Side-chain changes in a minibinder designed against a butterfly GSKIP domain protein

The target was a GSKIP domain-containing protein from butterflies (Papilionoidea), possibly one domain of a longer chain.

Target sequence: MSEQVLDQNTWPKEAEAAINDIKKHVKTACISTALKNTNQCVYLNLTTLEDLNYCIEMSAAGFRVVGRKYDDTNLATIENMNYETPYALLNSISQKYRESFGGELMNKLLDLAKKTDG

Its site included a largely nonpolar helical stretch from F101 to A113, an adjoining region around E84, T85 and Y87, and a patch formed by L6, E14, D21, M58 and F63. The binder was a helical protein of 90 residues.

Starting binder: MFKFFKYFGKFKLRRIIRKIGKDVAELVAEDLIEYGLDSDEQIEKAADVSFKYVIGDKPSNNSDEYKIAKELFKKEWKKVVNKKIEKRKQ

Structure prediction before any mutation:
């Protein structure tokens, strides 16, 4: 029913929420201070657990890798892959993210098995 | 945190939740089965734990969207796990 419109003032708030969801499973995730956000997008700088650096564009189209250095958009004209969530992006680019996320969840599921079997 | 999803329309949010449920199940399904957590009761409880881990606790006010998200997530999550269980029976 209601349409939620993001603009240059609200994209950073949405980006902080996305960062909070993934920060446990990466080395660094922050909003770029060098690349100005717009009414259409915000930029994130990300270091995976593999120590690989990425610049990510977050927009209505989703999450897109736009650079392989912080604050770098050199891939913006050739990269077409948009992920709907930061989880989908990280699942694609970071094996250590998959291992960290899956391992923590599996630990919680094994705690469930202890209570059920006890 | 559920805050990331508050700006999506209901249909986009529901589609994303289904995909998250599928993707999360793919990360743990083989380990879950290997550890013997494959009864209907265990799978139901494991789906609940998985949803809570990913989406978080129920908000302070009961939200129809939270209830719907939980149902959609768990349905897709359990579908993945049950398919892997069926394959192992062959």
């Amino acid at each position: 029913m209601s349409e939620q419109v993001l603009d240059q003032n609200t994209w950073p708030k949405e980006a902080e929420a996305a960062i909070n969801d993934i920060k446990k499973h990466v080395k660094t995730a922050c909003i770029s201070t060098a690349l100005k956000n717009t009414n259409q997008c915000v930029y994130l700088n990300l270091t995976t657990l593999e120590d690989l650096n990425y610049c990510i564009e977050m927009s209505a189209a989703g999450f897109r890798v736009v650079g392989r250095k912080y604050d770098d958009t050199n891939l913006a004209t050739i990269e077409n892959m948009n992920y709907e969530t930061p989880y989908a992006l990280l699942n694609s680019i970071s094996q250590k993210y998959r291992e960290s996320f899956g391992g923590e969840l599996m630990n919680k599921l094994l705690d469930l098995a202890k209570k059920t079997d006890g | 945190m559920f805050k990331f999803f508050k700006y999506f329309g209901k249909f986009k949010l529901r589609r994303i939740i289904r995909k998250i449920g599928k993707d999360v199940a793919e990360l743990v399904a083989e380990d879950l089965i290997e550890y013997g957590l494959d009864s209907d009761e265990q799978i139901e409880k494991a789906a609940d734990v998985s949803f809570k881990y990913v989406i978080g606790d129920k908000p302070s006010n009961n939200s129809d969207e939270y209830k719907i998200a939980k149902e959609l997530f768990k349905k897709e999550w359990k579908k993945v796990v049950n398919k892997k269980i069926e394959k192992r029976k062959q």

All structures and outcomes described here came from model predictions, and none from experiment. Each mutant was built from and compared with the parent, the best design up to that point, and its changes were kept only if it became the new parent.

1. The changes K to F at position 45 and S to D at position 50, both in the binder's third helix, were predicted to be highly damaging. F45 kept the lysine's contact with target L112 and added A113, but D50 largely lost the serine's packing against target L105. Placing a charge beside that leucine was plausibly costly, although the two changes were not separated.

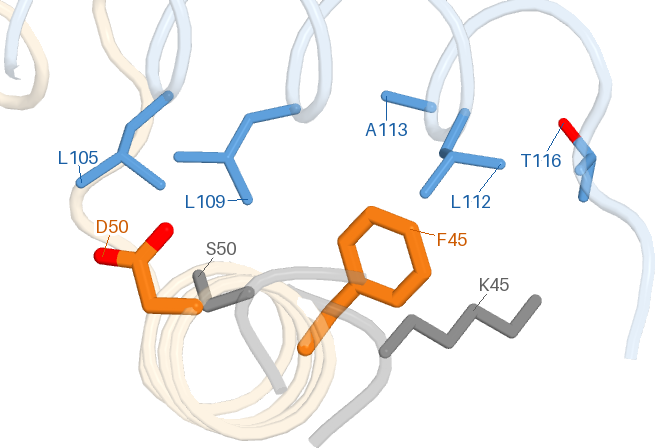
K to F at position 45 and S to D at position 50, with old side chains in gray, new ones in orange, and target L105, L109, L112 and A113 in blue. Only one of the repeated predictions is pictured each time, with dashes for its possible hydrogen bonds; the text goes by what most predictions agree on, which may be fewer bonds.

2. With D to I at position 31 (second helix) and L to W at position 37 (the following loop), the mutant ranked far lower. I31 added target G102 to the existing M106 contact, and W37 added target L109 to A113. However, binder V28 and L32 both lost L109, suggesting that the extra bulk displaced existing packing.

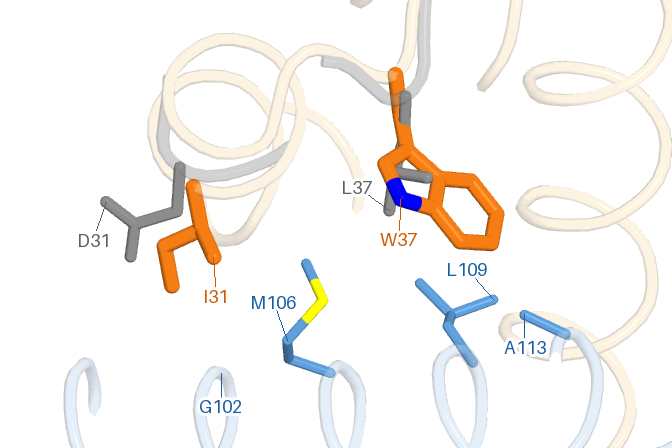
L to W at position 37 and D to I at position 31 near target G102, M106, L109 and A113, with the old binder laid onto the new pose.

3. Combining D to G at position 31 with V to L at position 49 was predicted to be advantageous, and this mutant became the parent. G31 made little contact with target M106, where the aspartate had packed. In the third helix, L49 retained target K108 and L109 and also reached L112. Either removing an acid from a nonpolar surface or extending the aliphatic packing could have helped.

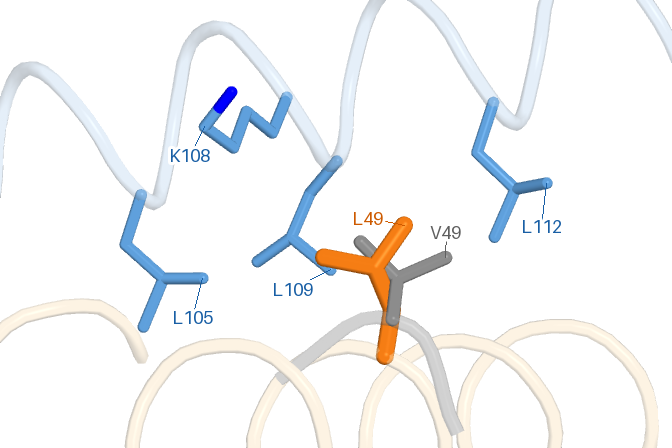
V to L at position 49, with target L105, K108, L109 and L112.

4. M to L at position 1 and Y to H at position 35 were together predicted to be neutral. At the binder's N-terminus, leucine still packed against target Y87 and met D21 through a backbone hydrogen bond. In the second helix, histidine lay against target L110 as tyrosine had, so each replacement apparently did much the same job.

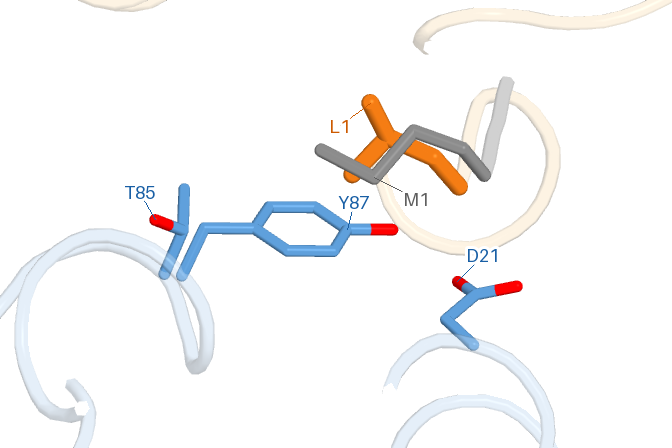
M to L at position 1, with target D21, T85 and Y87.

5. The mutant carrying K to R at position 12 and I to L at position 20, both in the second helix, scored above the parent and replaced it. K12 had only grazed target A60 and E84, whereas R12 formed a salt bridge with E84 and hydrogen bonds to the backbone of A60 and A61. Arginine's broad guanidinium group is well suited to engaging several acceptors at once. L20 packed against target Y87, where isoleucine had merely brushed T85, so both changes may have contributed.

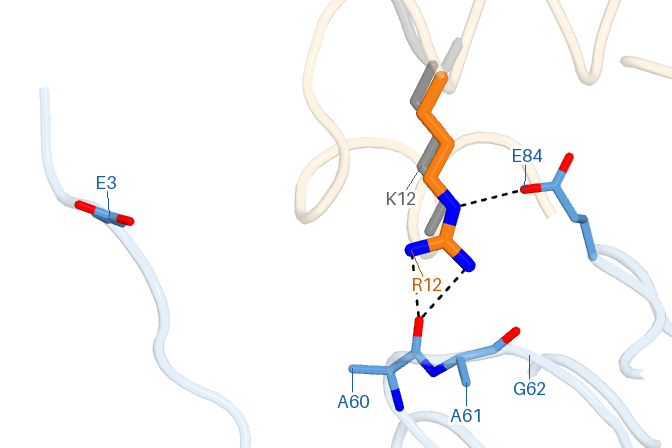
K to R at position 12, with target A60, A61, G62 and E84.

6. In the first helix, K to R at position 3 and Y to H at position 7 were predicted to be tolerated, without a gain. R3 formed a salt bridge with target E14, which lysine had scarcely reached. H7 preserved the tyrosine's contacts with target L6 and E14 but lost Q4. The gain and loss may have offset each other.

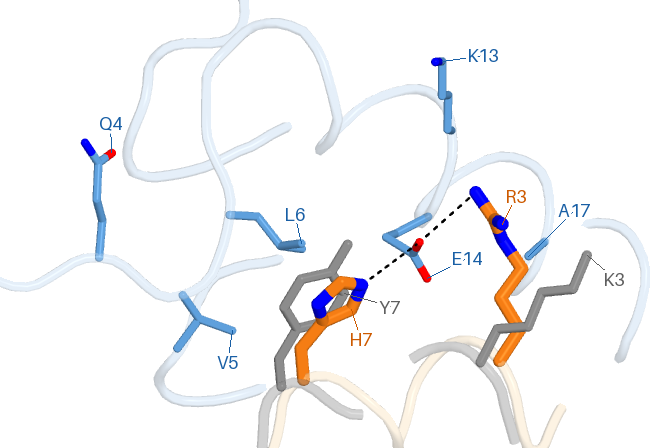
Y to H at position 7 and K to R at position 3, with target Q4, L6 and E14.

7. Pairing M to L at position 1 with Y to F at position 53 left the ranking about the same. L1 kept target D21 and Y87 but lost T85. In the third helix, F53 gave up the tyrosine's hydrogen bond to target E104 while still packing against F101, E104, L105 and K108. The ring appeared to matter more than the hydroxyl in this parent.

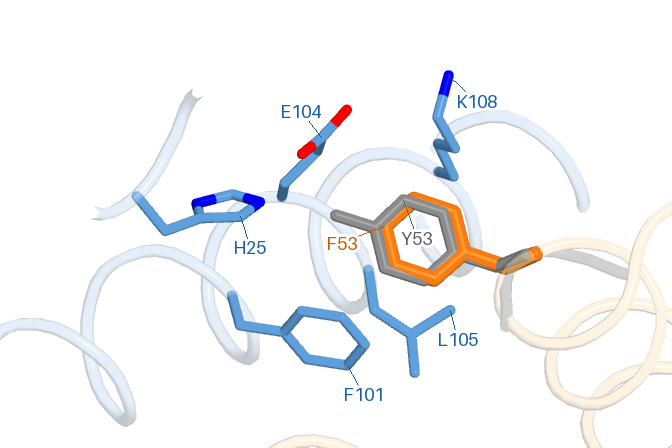
Y to F at position 53, with target H25, F101, E104, L105 and K108.

8. K to R at position 3 with Y to F at position 53 was predicted to be neutral. R3 again paired with target E14, and F53 again kept the ring's packing without the hydrogen bond to target E104. As in mutant 6, the added salt bridge came with no net benefit.

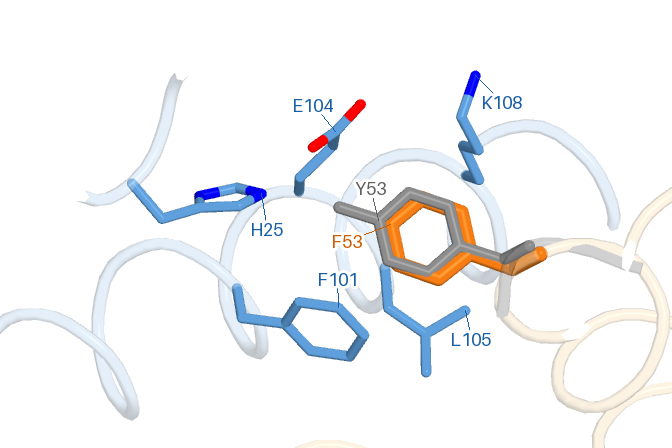
Y to F at position 53, beside target H25, F101, E104, L105 and K108.

9. The calculation disfavored I to M at position 16 combined with Y to M at position 53. M16, in the second helix, packed against target E84 as before, and M53 touched the same target residues as tyrosine without hydrogen bonding to E104. Since mutants 7 and 8 tolerated losing that bond, the contacts did not explain the decline. Methionine's flexibility at either position was a possible cause.

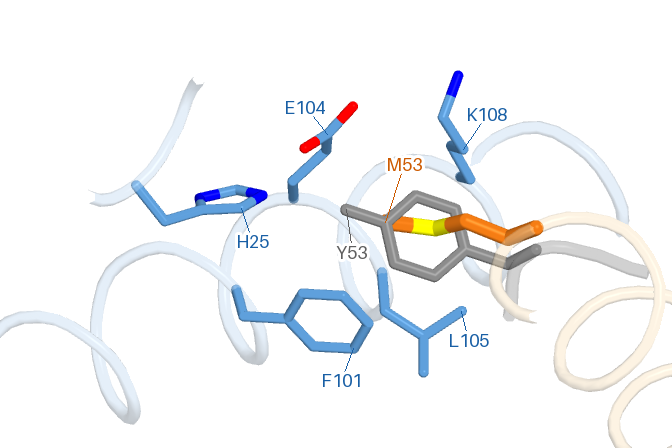
Y to M at position 53, with target H25, F101, E104, L105 and K108.

10. K to H at position 3 together with K to E at position 45 was predicted to be beneficial, giving a new parent. H3 hydrogen-bonded to target E14, which lysine had hardly contacted. E45 only skimmed target L112 and T116, whereas K45 had packed against T116. Elsewhere, binder M1 gained target A18 and F63, and binder F8 gained target L6. The N-terminal segment thus seemed better seated, though neither change could be credited alone.

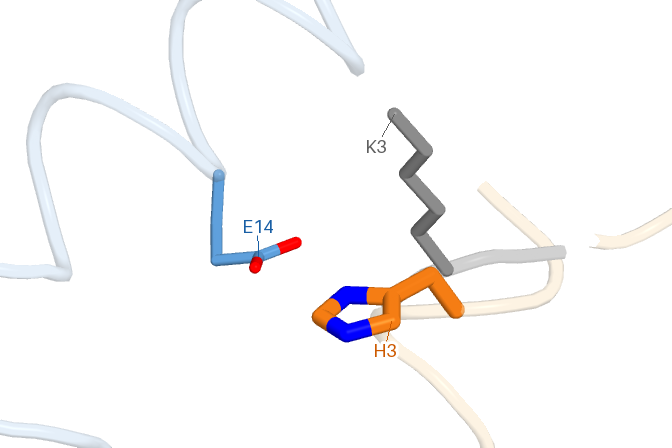
K to H at position 3, with target E14.

11. The second-helix changes R to L at position 12 and V to R at position 24 were predicted to be severely deleterious. No reliable binding pose emerged. Leucine could not reproduce the arginine's bonds to target E84 and the A60 backbone, while arginine put a long, charged side chain where valine had packed against target F101. Either might have been sufficient.

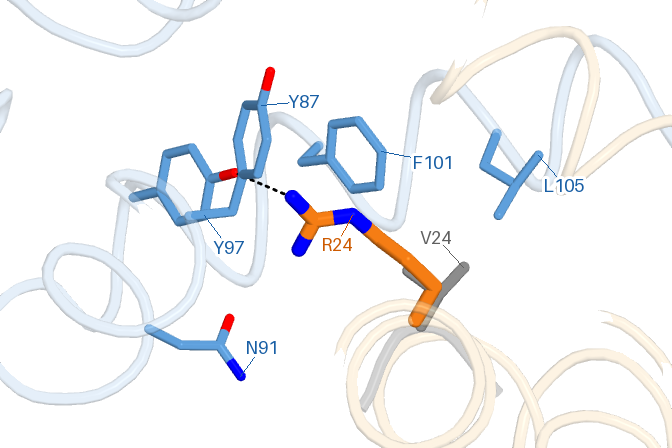
V to R at position 24, with target Y87, N91, F101 and L105.

12. F to V at position 4 with A to I at position 46 scored far below the parent. The model could not place this binder with confidence. F4, in the first helix, had nestled among target L6, W11, E14, M58 and F63, a space valine was probably too small to fill. A46, in the third helix, had lain just within reach of target L109, where isoleucine may have been too large.

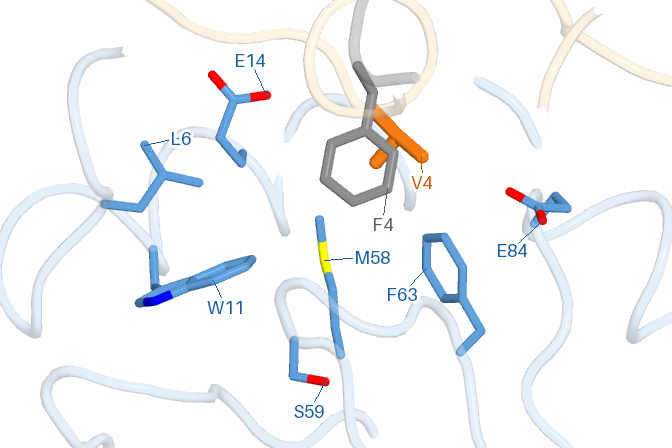
F to V at position 4, with target L6, W11, E14, M58 and F63.

13. The mutant with H to Q at position 3 and Y to D at position 53 ranked lower. Q3 lost the hydrogen bond to target E14, and binder M1 lost target A18, F63 and P86. D53 formed a salt bridge with target K108 but gave up packing against F101 and the tyrosine's hydrogen bonds to H25 and E104. The new charge pair apparently did not offset these losses.

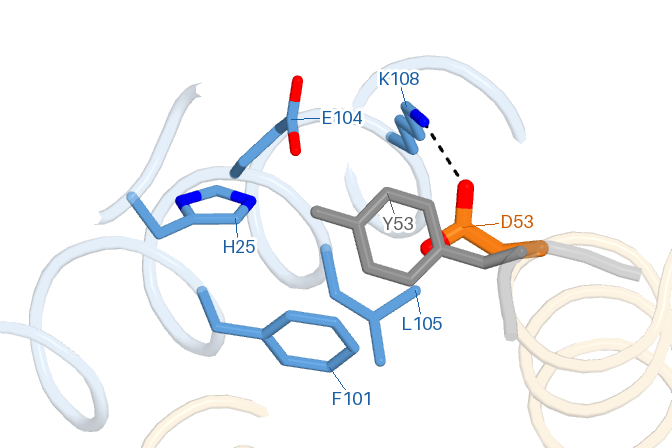
Y to D at position 53, with target H25, F101, E104, L105 and K108.

14. G to D at position 31, restoring the starting residue, and Y to F at position 53 were jointly predicted to be damaging. D31 again packed against target M106, and F53 kept its packing but lacked the hydrogen bonds to target H25 and E104. The earlier tolerance of F53 pointed toward the aspartate, although the hydroxyl may have mattered more in this parent, where it also reached H25.

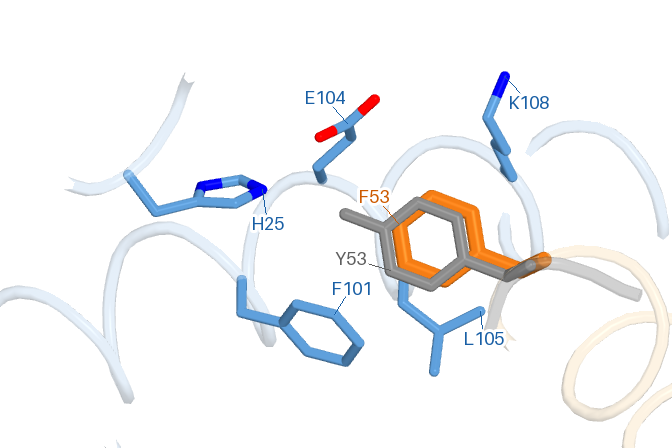
Y to F at position 53, shown with target H25, F101, E104, L105 and K108.

15. H to N at position 3 with A to I at position 46 was strongly disfavored by the calculation. The pose was too uncertain to show whether asparagine kept the histidine's bond to target E14. Mutant 12, which also carried I46, had fared similarly, suggesting crowding near target L109, but that change was never tested alone.

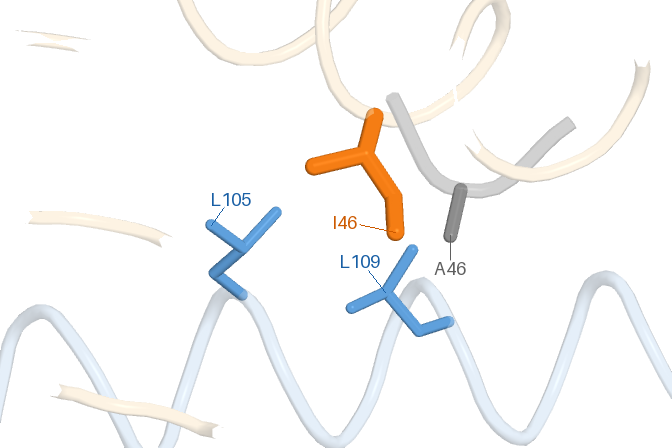
A to I at position 46 near target L105 and L109, with the mutant laid onto the parent's pose.

16. Carrying L to Y at position 37 and Y to V at position 53, this mutant scored below the parent. Y37 simply retained the leucine's contact with target A113. V53 still touched target L105 and K108 but no longer reached F101, E104 or H25, so its shorter side chain was the likelier cause.

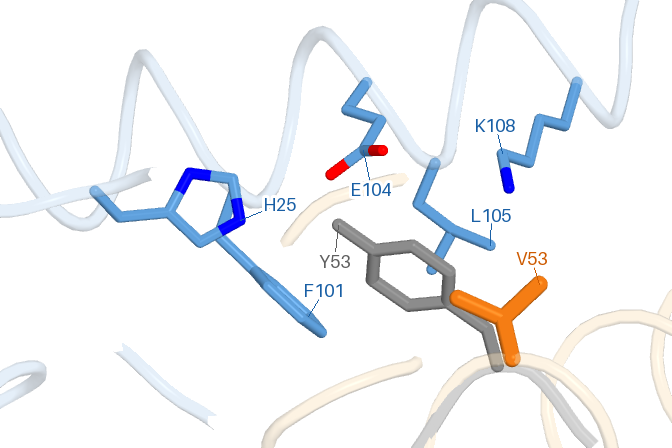
Y to V at position 53, with target H25, F101, E104, L105 and K108.

17. L to I at position 27 and Y to K at position 53 were predicted to be highly deleterious. In the second helix, I27 stayed against target F101 but exchanged R98 for N91. K53 retained only target L105. Loss of the ring and repulsion from target K108 may both have contributed.

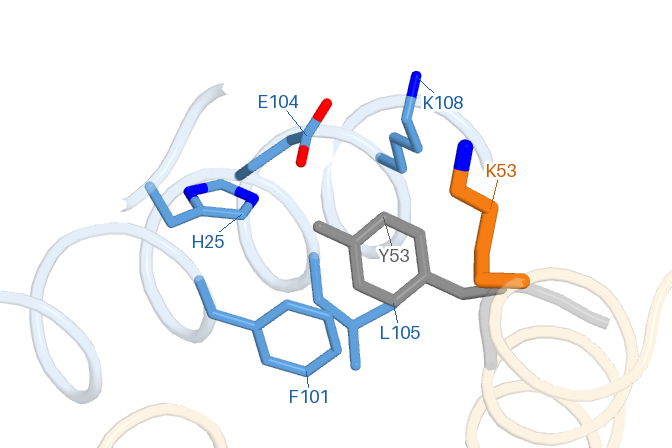
Y to K at position 53, with target H25, F101, E104, L105 and K108.

18. With M to L at position 1 and F to Y at position 4, the mutant ranked lower. L1 kept only target Y87, whereas this parent's methionine also reached A18, D21, F63 and P86. Y4 lost the phenylalanine's packing and only grazed target M58 and E84. Its hydroxyl may have been poorly accommodated in the largely nonpolar pocket, and leucine, tolerated earlier, now had more contacts to replace.

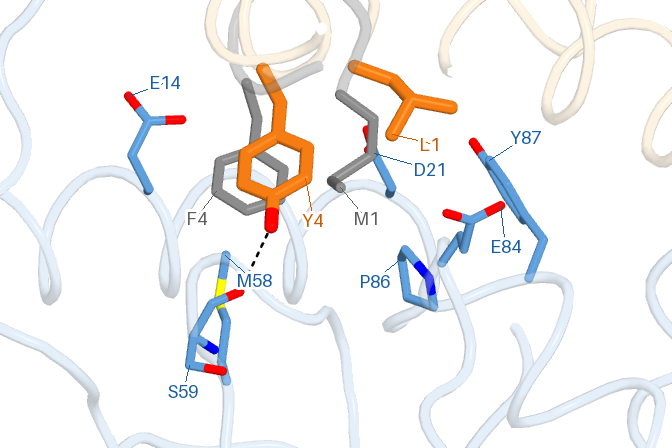
F to Y at position 4 and M to L at position 1, with target E14, D21, M58, E84 and Y87.

Mutant 10 was the best design overall. It ranked far higher than the starting binder and had a confidently predicted interface, carrying H3, R12, L20, G31, E45 and L49.

Final binder: MFHFFKYFGKFRLRRIIRKLGKDVAELVAEGLIEYGLDSDEQIEEAADLSFKYVIGDKPSNNSDEYKIAKELFKKEWKKVVNKKIEKRKQ

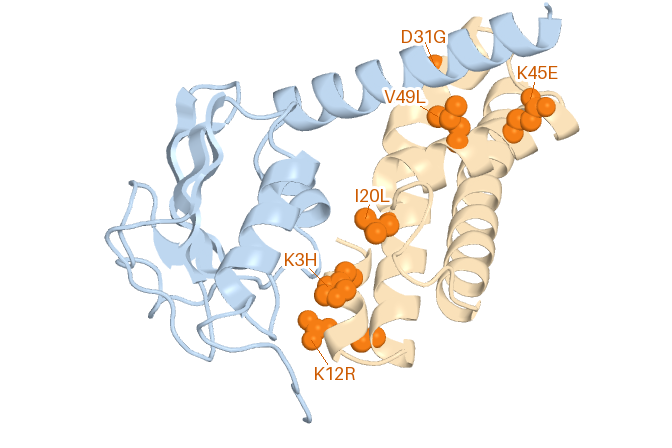
The final complex, with the target in pale blue, the binder in pale orange, and side chains that differ from the start as orange spheres.

Because changes came in pairs, individual preferences remained inferences. Near the binder's N-terminus, the predictions favored F4 in the pocket lined by target W11, M58 and F63, with M1 packed alongside and H3 hydrogen-bonded to target E14. In the second helix, they favored R12 bridging target E84 and the A60 backbone, and L20 against target Y87. Along the target's F101 to A113 helix, they favored aliphatic side chains at binder positions 24, 27, 28, 37 and 49, glycine at 31, and an aromatic ring at 53, with tyrosine the safest choice.

The predictions argued against a smaller or more polar residue at binder position 4, loss of arginine at 12, and nonaromatic residues at 53. They also disfavored mutants that added bulk at 31, 37, 45 or 46, or placed a charge at 24, 31 or 50 against target F101, M106 or L105, respectively.